User: The target is the peroxide-responsive repressor PerR from Eubacteriales: MKYSRQRRLILDIVKSNPVHPTAEWVYQQAREEMPSIGIATVYRNLNALSNIGEIERISSADGIDRFDGNAAEHYHMQCCKCGKLIDLKAKDTAALEELRKVINTTFDVAGEDITVTTTLLRGVCDKCADTKN

The starting antibody Fv is: VH: EVQLQESGPSLVKPSQTLSLTCSVTGDSITYDYWSWIRKFPGNKLEYMGYINPKGKTYYHPSLKSRISITRDTSKNQYYLQLNSVTTEDTATYYCASGFGYVWGAGTTVTVSS VL: DIVLTQSPATLSVTPGDSVSLSCRASQSVDIGLHWYQQKSHESPRLLIKYADDRISGIPSRFSGSGSGTDFTLSINSVETEDFGMYFCQQLEVDPHTFGGGTKLEIK

The predicted pose of the binder on its target:
Amino acid sequence: MKYSRQRRLILDIVKSNPVHPTAEWVYQQAREEMPSIGIATVYRNLNALSNIGEIERISSADGIDRFDGNAAEHYHMQCCKCGKLIDLKAKDTAALEELRKVINTTFDVAGEDITVTTTLLRGVCDKCADTKN
Amino acid sequence: EVQLQESGPSLVKPSQTLSLTCSVTGDSITYDYWSWIRKFPGNKLEYMGYINPKGKTYYHPSLKSRISITRDTSKNQYYLQLNSVTTEDTATYYCASGFGYVWGAGTTVTVSS
Amino acid sequence: DIVLTQSPATLSVTPGDSVSLSCRASQSVDIGLHWYQQKSHESPRLLIKYADDRISGIPSRFSGSGSGTDFTLSINSVETEDFGMYFCQQLEVDPHTFGGGTKLEIK
């Protein structure tokens, strides 16, 4: 797909940001480079980029969408104390393969190979766990 | 997840300053837009303004001479200050995340002598 | 400022009816339009973001459509809990503005 200046800017904002931003946050950053950009344009491009797999749209428990510039298969944890989305890194690829096998054998989905694009988990992040010490 | 709660006086006299606090839980206020919206008697809604992730504000033009929106990221709170109020400022005041994703419960403020 | 005109002002219906609520903008707002429900003594609840994107947890009987200047909120088979006020909001052009609302009431 040929990217407009607006779509390239939006993609760059999402990919360069370690935080999983909301559409509104991306809009704020985009307006610094393109003051005339509208939030509808930002939202449409985020969806278009998600639909083609360049970024991942994550619907969290609060119903607000966040966008991850890392579209590779991975897991997220939302901290139940501070609300932050955290990328979970597997200890090794063998562990991920075993988890994928368990997912594919656990659910009653006839004749389909389940592919994980993203999964949202809940827990306590390291920063919030440390404040209890 | 995100919860917002307004606090402040329910009665303010004309010419005084209305000050409201929005307390936010479930997310840090640093990384989003945070808005003040009011609902007049008769169900008319007015978007008053916001503070953005960099602490920069936008105010409705009709209010720009009297309004101030500030935040304290260490307390996870943001604030509305409306100077020189009149009876026309009687309304229910809401804080909201983004441009309206999640709303606080609202606080009714009456401006009366 | 962009004026949002909601019609009708009041809809009187029986539970089980299907209804459509209109929001028309004085100039294009693209898909930058949200739909809210506000029941008596409650704060507004976001139903549909960006014209047609239903919020997680909102019943599937609610749907949004439109772009540009003409927008519709549809409710298939109204339930008793659906009665209340419905507002549209445009967020494409500063200042953000709201429609005057549609009251959905029991017939």

Where does the antibody sit?

Expert: All structures and binding outcomes here are computational predictions, and none has been measured. H: and L: mark the heavy and light chains, each numbered sequentially, and unprefixed residues belong to the target.

The heavy chain covers the helix bearing E24, W25 and Q28 and reaches the strand residues R66 and K84. The light chain lies along the helix bearing I39, A40, Y43 and R44 and extends to R57 and D65. Each candidate is compared with the template, the best design so far.

User: What does L:G32Y do in CDR-L1?

Expert: It is predicted to be severely damaging. L:G32 only grazes A40, and with tyrosine there the complex cannot be modelled with confidence. A bulky ring probably has no room so near the target helix.

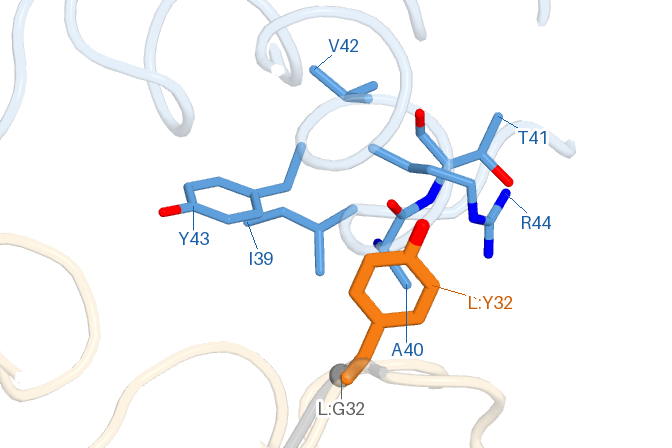
L:G32Y is overlaid on the template's pose near A40, Y43 and R44, with the old residue gray, the new one orange and target residues blue. These views use one predicted model apiece and draw its polar contacts as dashes; the text goes by what most predictions agree on, which may be fewer bonds.

User: And H:Y33L in CDR-H1?

Expert: This candidate outperforms the template in silico and replaces it. Tyrosine lies against E24, Y27 and Q28, while leucine keeps E24 and Q28 and gives up Y27. Elsewhere, L:K49 gains a hydrogen bond to the G63 backbone. A nonpolar side chain without the hydroxyl may settle more easily against this helix.

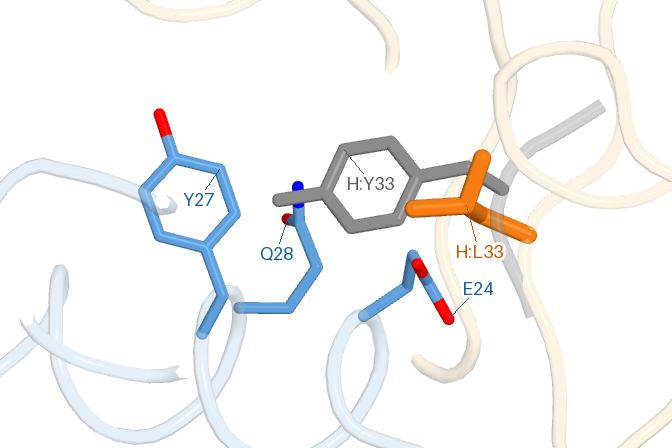
H:Y33L is shown with E24, Y27 and Q28.

User: What about H:G26S, in the same loop?

Expert: It is predicted to be tolerated, with no real change, so the template stays. Neither glycine nor serine makes lasting contact with the target.

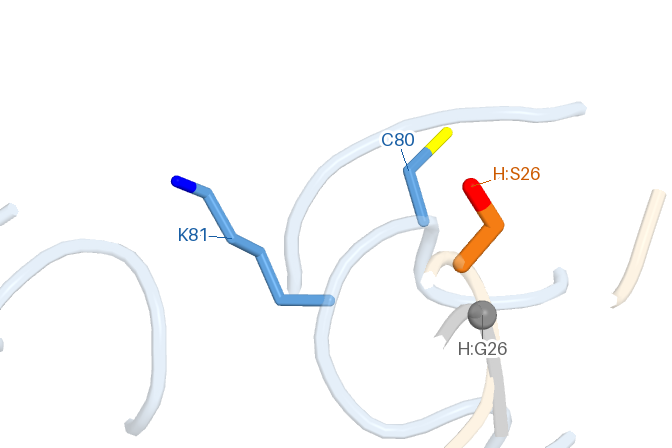
H:G26S appears near C80 and K81.

User: How does H:F99R + H:Y101N fare in CDR-H3?

Expert: It scores far below the template. H:F99 rests on E24, Y27 and I39, but arginine retains only Y27. H:Y101 hydrogen-bonds to E24 and touches both E24 and I64, whereas asparagine keeps just I64. L:Y50 also loses its hydrogen bond to E24. Uncovering E24 is a plausible cause, though the blame cannot be divided between the mutations.

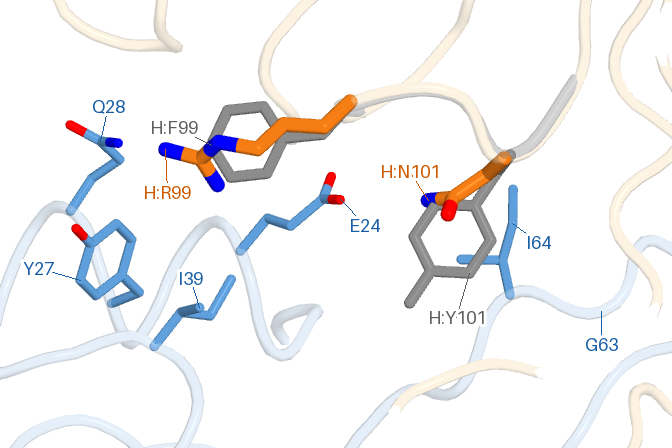
H:F99R + H:Y101N is drawn with E24, Y27, I39 and I64.

User: What happens with L:D53E in CDR-L2?

Expert: The mutation is predicted to be advantageous and joins the template. Both acids hydrogen-bond to Y43, form a salt bridge with R57 and sit near the like-charged D65. Glutamate's extra methylene might ease the geometry, but the contacts themselves do not explain the gain.

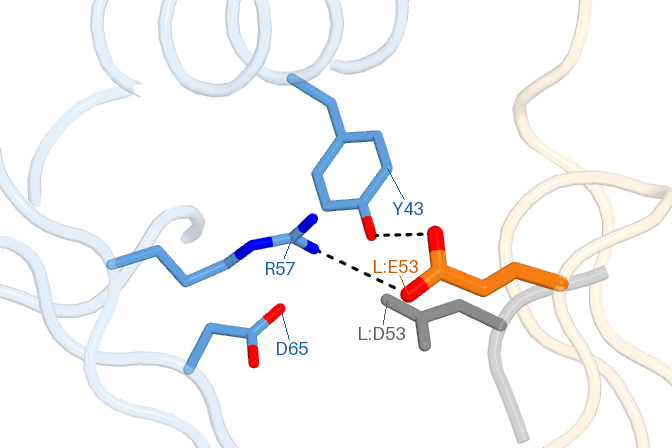
L:D53E is shown among Y43, R57 and D65.

User: And H:F99L?

Expert: It underperforms the template in silico. Leucine holds E24 but loses phenylalanine's contacts with Y27 and I39. L:L91 also comes away from I39, although L:E53 now leans on Y43. The broad ring seems to fill this space between the helices better than a smaller, branched side chain.

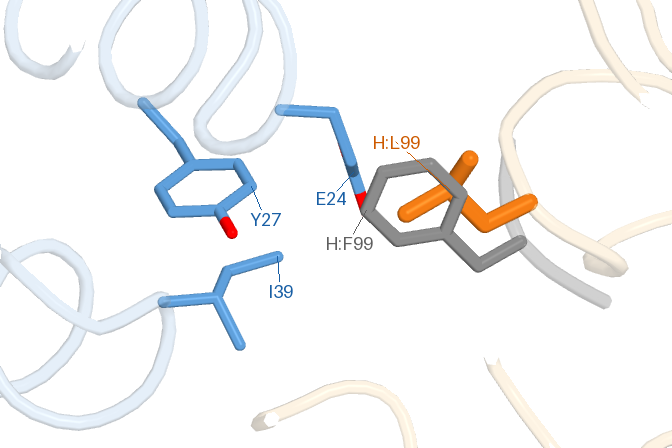
H:F99L is drawn beside E24, Y27 and I39.

User: What does L:L91W do in CDR-L3?

Expert: This one is predicted to be damaging. Tryptophan touches I39 just as leucine does, and L:E53 adds contact with Y43, so the contacts offer no clear reason. The indole may be too bulky here.

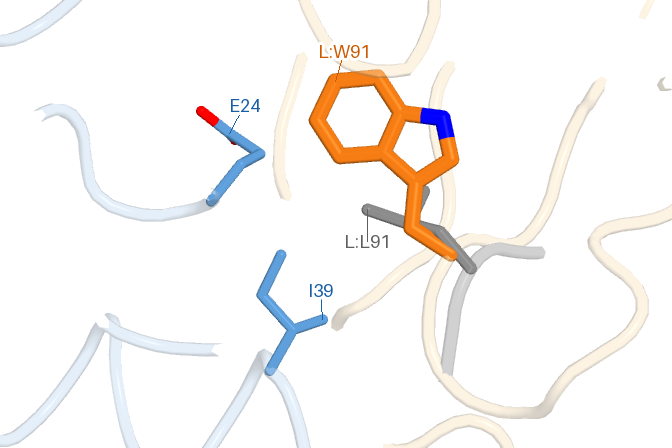
L:L91W appears with E24 and I39.

User: What about H:Y50H + H:P53Y in CDR-H2?

Expert: The pair scores well below the template, a large loss. H:Y50 lies against Q28 and hydrogen-bonds to it, while histidine hardly reaches it. Tyrosine at H:53 keeps proline's contact with W25 and adds packing and a hydrogen bond with Q29. Meanwhile H:K54 leaves W25 and L:L91 leaves I39. Losing the Q28 bond or proline's rigidity could each be responsible.

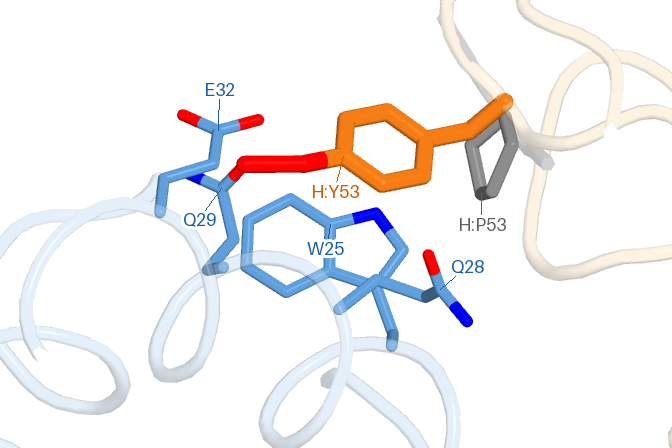
H:P53Y is shown with W25, Q28, Q29 and E32.

User: And L:E53N?

Expert: Asparagine underperforms glutamate in silico. It preserves the hydrogen bond to Y43, but a neutral amide cannot form the salt bridge with R57. That attraction apparently outweighs any repulsion from D65.

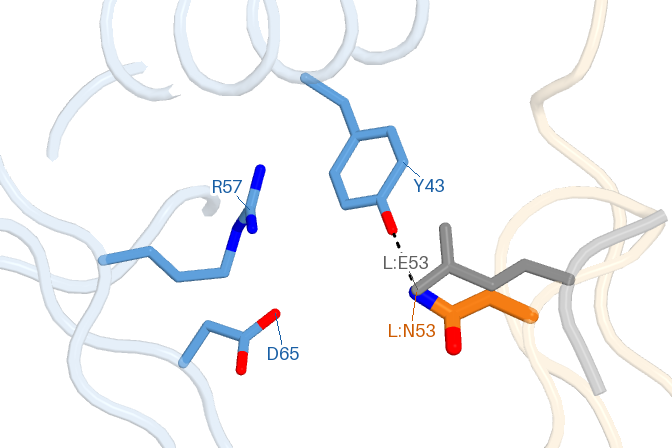
L:E53N is drawn among Y43, R57 and D65.

User: How does L:D30Q fare in CDR-L1?

Expert: It scores below the template. Both side chains touch A40, but aspartate's salt bridge with R44 gives way to a neutral hydrogen bond and packing. L:I31 gains contact with R44, and L:E53 with Y43. The added contacts seem not to make up for the lost charge pair.

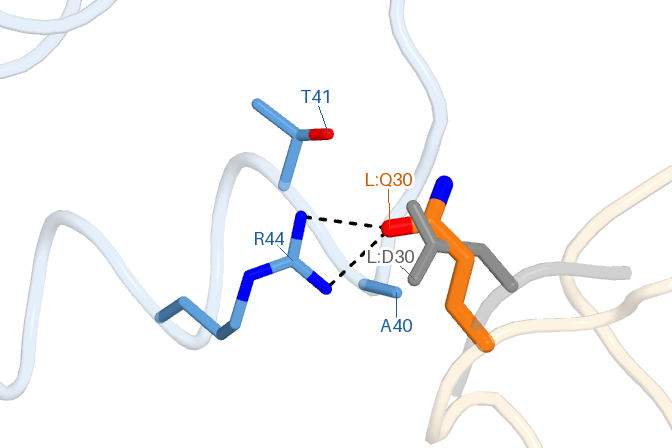
L:D30Q appears beside A40, T41 and R44.

User: What about its neighbour, L:I31P?

Expert: Proline is predicted to be highly damaging. Isoleucine rests on A40, whereas the variant yields no reliable binding arrangement. Proline restricts the backbone and removes its amide hydrogen, which may distort the loop.

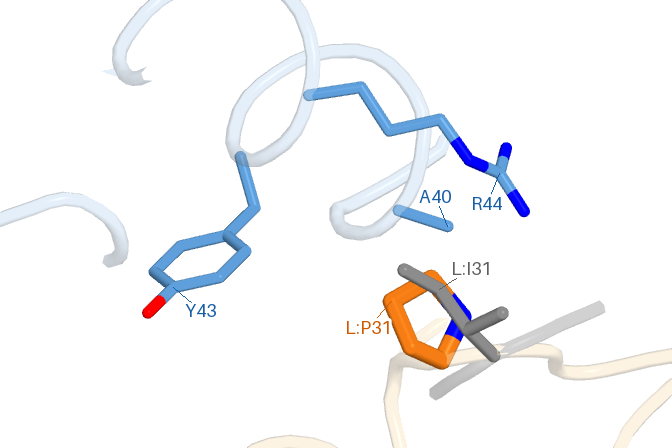
L:I31P is shown near A40, Y43 and R44.

User: What does H:D32N do in CDR-H1?

Expert: It outperforms the template in silico and is carried forward. Aspartate forms a salt bridge with R66, while asparagine only brushes T22 and R66, so the new contacts do not account for the gain. In the starting model this aspartate lies close to E24, and removing its charge may relieve repulsion.

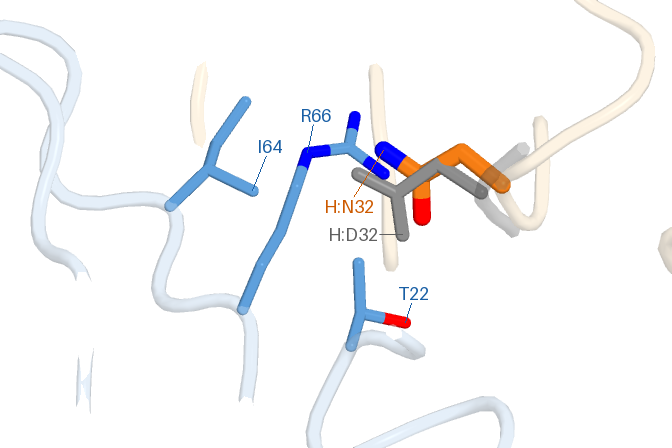
H:D32N is drawn with T22, I64 and R66.

User: And H:L33F + L:L91I?

Expert: Together they are predicted to be advantageous, and both enter the template. Phenylalanine covers E24, W25 and Q28, as leucine does in the template, and isoleucine keeps the contact with I39. The H:Y31 backbone gains a hydrogen bond to R66, while packing is lost between H:Y50 and Q28, H:N52 and W25, and H:F99 and I39. The nonpolar surfaces may fit more snugly, but neither mutation can be credited alone.

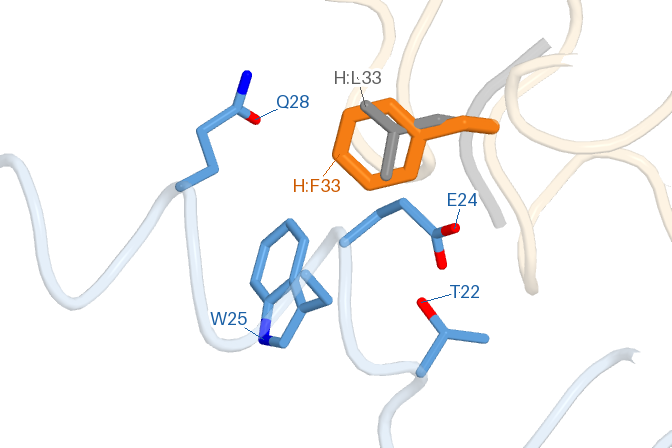
H:L33F is shown against T22, E24, W25 and Q28.

User: What happens with H:S28T + L:K49R, in CDR-H1 and the light framework?

Expert: This candidate underperforms by a wide margin in silico. H:S28 touches C82 and shares a backbone hydrogen bond with it, and threonine keeps neither contact. Arginine at L:49 retains the salt bridge with D65 and remains near the like-charged R57, but hydrogen-bonds to Y43 instead of the G63 backbone. H:K54 leaves W25 and L:I55 leaves G63, although H:F99 regains I39 and L:E53 leans on Y43. Both substitutions preserve the chemistry while adding bulk, so either may disturb a close fit.

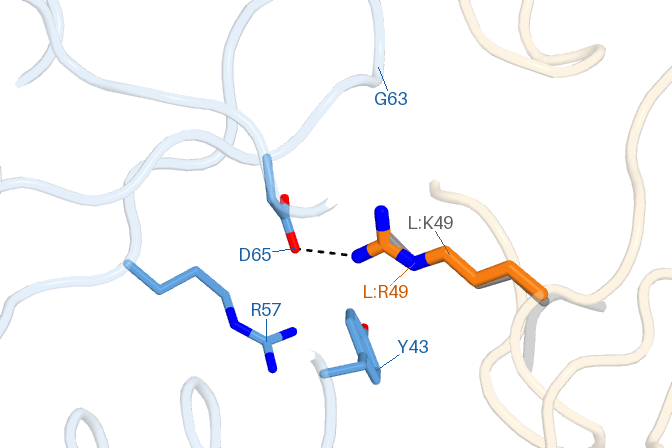
L:K49R appears with Y43, R57, G63 and D65.

User: And H:Y31N + L:E53D?

Expert: The combination is predicted to be tolerated, about level with the template, which stays. Asparagine at H:31 keeps the backbone hydrogen bond to R66 but loses tyrosine's contact with K84. Aspartate at L:53 has the same partners as glutamate. H:V2 picks up contact with D62, and L:Y50 with I39. The mutations could offset each other, or glutamate's earlier advantage may depend on its surroundings.

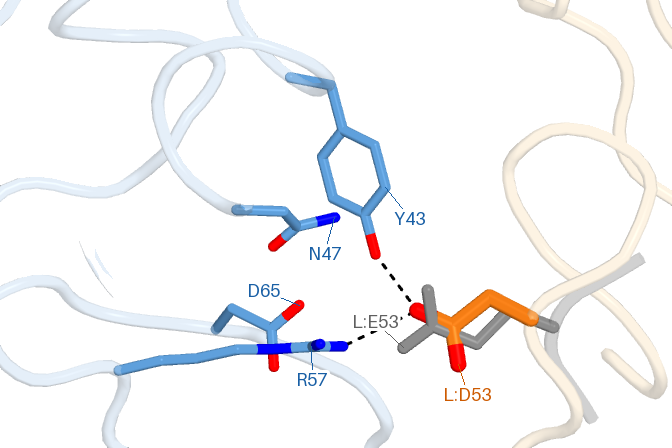
L:E53D is drawn with Y43, N47, R57 and D65.

User: Which design comes out best overall?

Expert: It is the one carrying H:D32N + H:Y33F + L:D53E + L:L91I, with H:33 reaching phenylalanine by way of leucine. It scores far above the starting antibody, and its interface is predicted with confidence.

Its sequence is: VH: EVQLQESGPSLVKPSQTLSLTCSVTGDSITYNFWSWIRKFPGNKLEYMGYINPKGKTYYHPSLKSRISITRDTSKNQYYLQLNSVTTEDTATYYCASGFGYVWGAGTTVTVSS VL: DIVLTQSPATLSVTPGDSVSLSCRASQSVDIGLHWYQQKSHESPRLLIKYADERISGIPSRFSGSGSGTDFTLSINSVETEDFGMYFCQQIEVDPHTFGGGTKLEIK

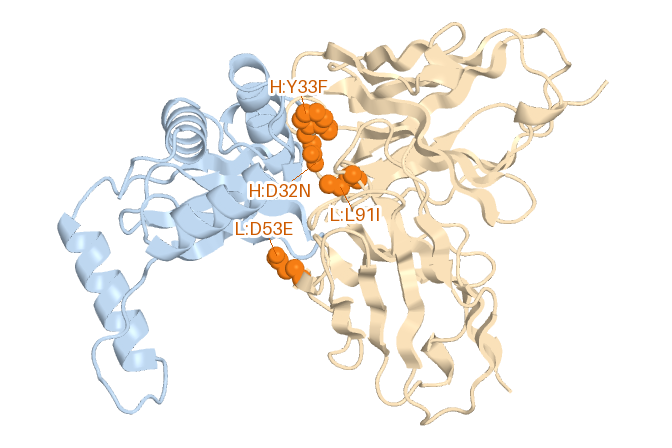
The final complex shows the target in pale blue, the antibody in pale orange and the side chains that differ from the start as orange spheres.

User: What does this target want from a binder?

Expert: The predictions favor nonpolar and aromatic cover over the E24 helix. That means phenylalanine or leucine at H:33 and phenylalanine at H:99, with H:Y101 hydrogen-bonding to E24. H:Y50 and H:N52 supply hydrogen bonds to Q28, and H:P53 rests on W25. Nearby, H:32 does better as a neutral amide than as an acid.

On the light chain, they favor acids facing the target's arginines: aspartate at L:30 for R44 and preferably glutamate at L:53 for R57. I39 and A40 suit aliphatic partners, with leucine or isoleucine at L:91 and isoleucine at L:31, next to the small L:G32. At the edges, the models support keeping H:S28 against C82 and L:K49 beside G63 and D65, although those residues, like the pairs in CDR-H2 and CDR-H3, are changed together.

The predictions argue against large rings at L:32 or L:91, proline at L:31, neutral amides at L:30 or L:53, and stripping the aromatic side chains from CDR-H3.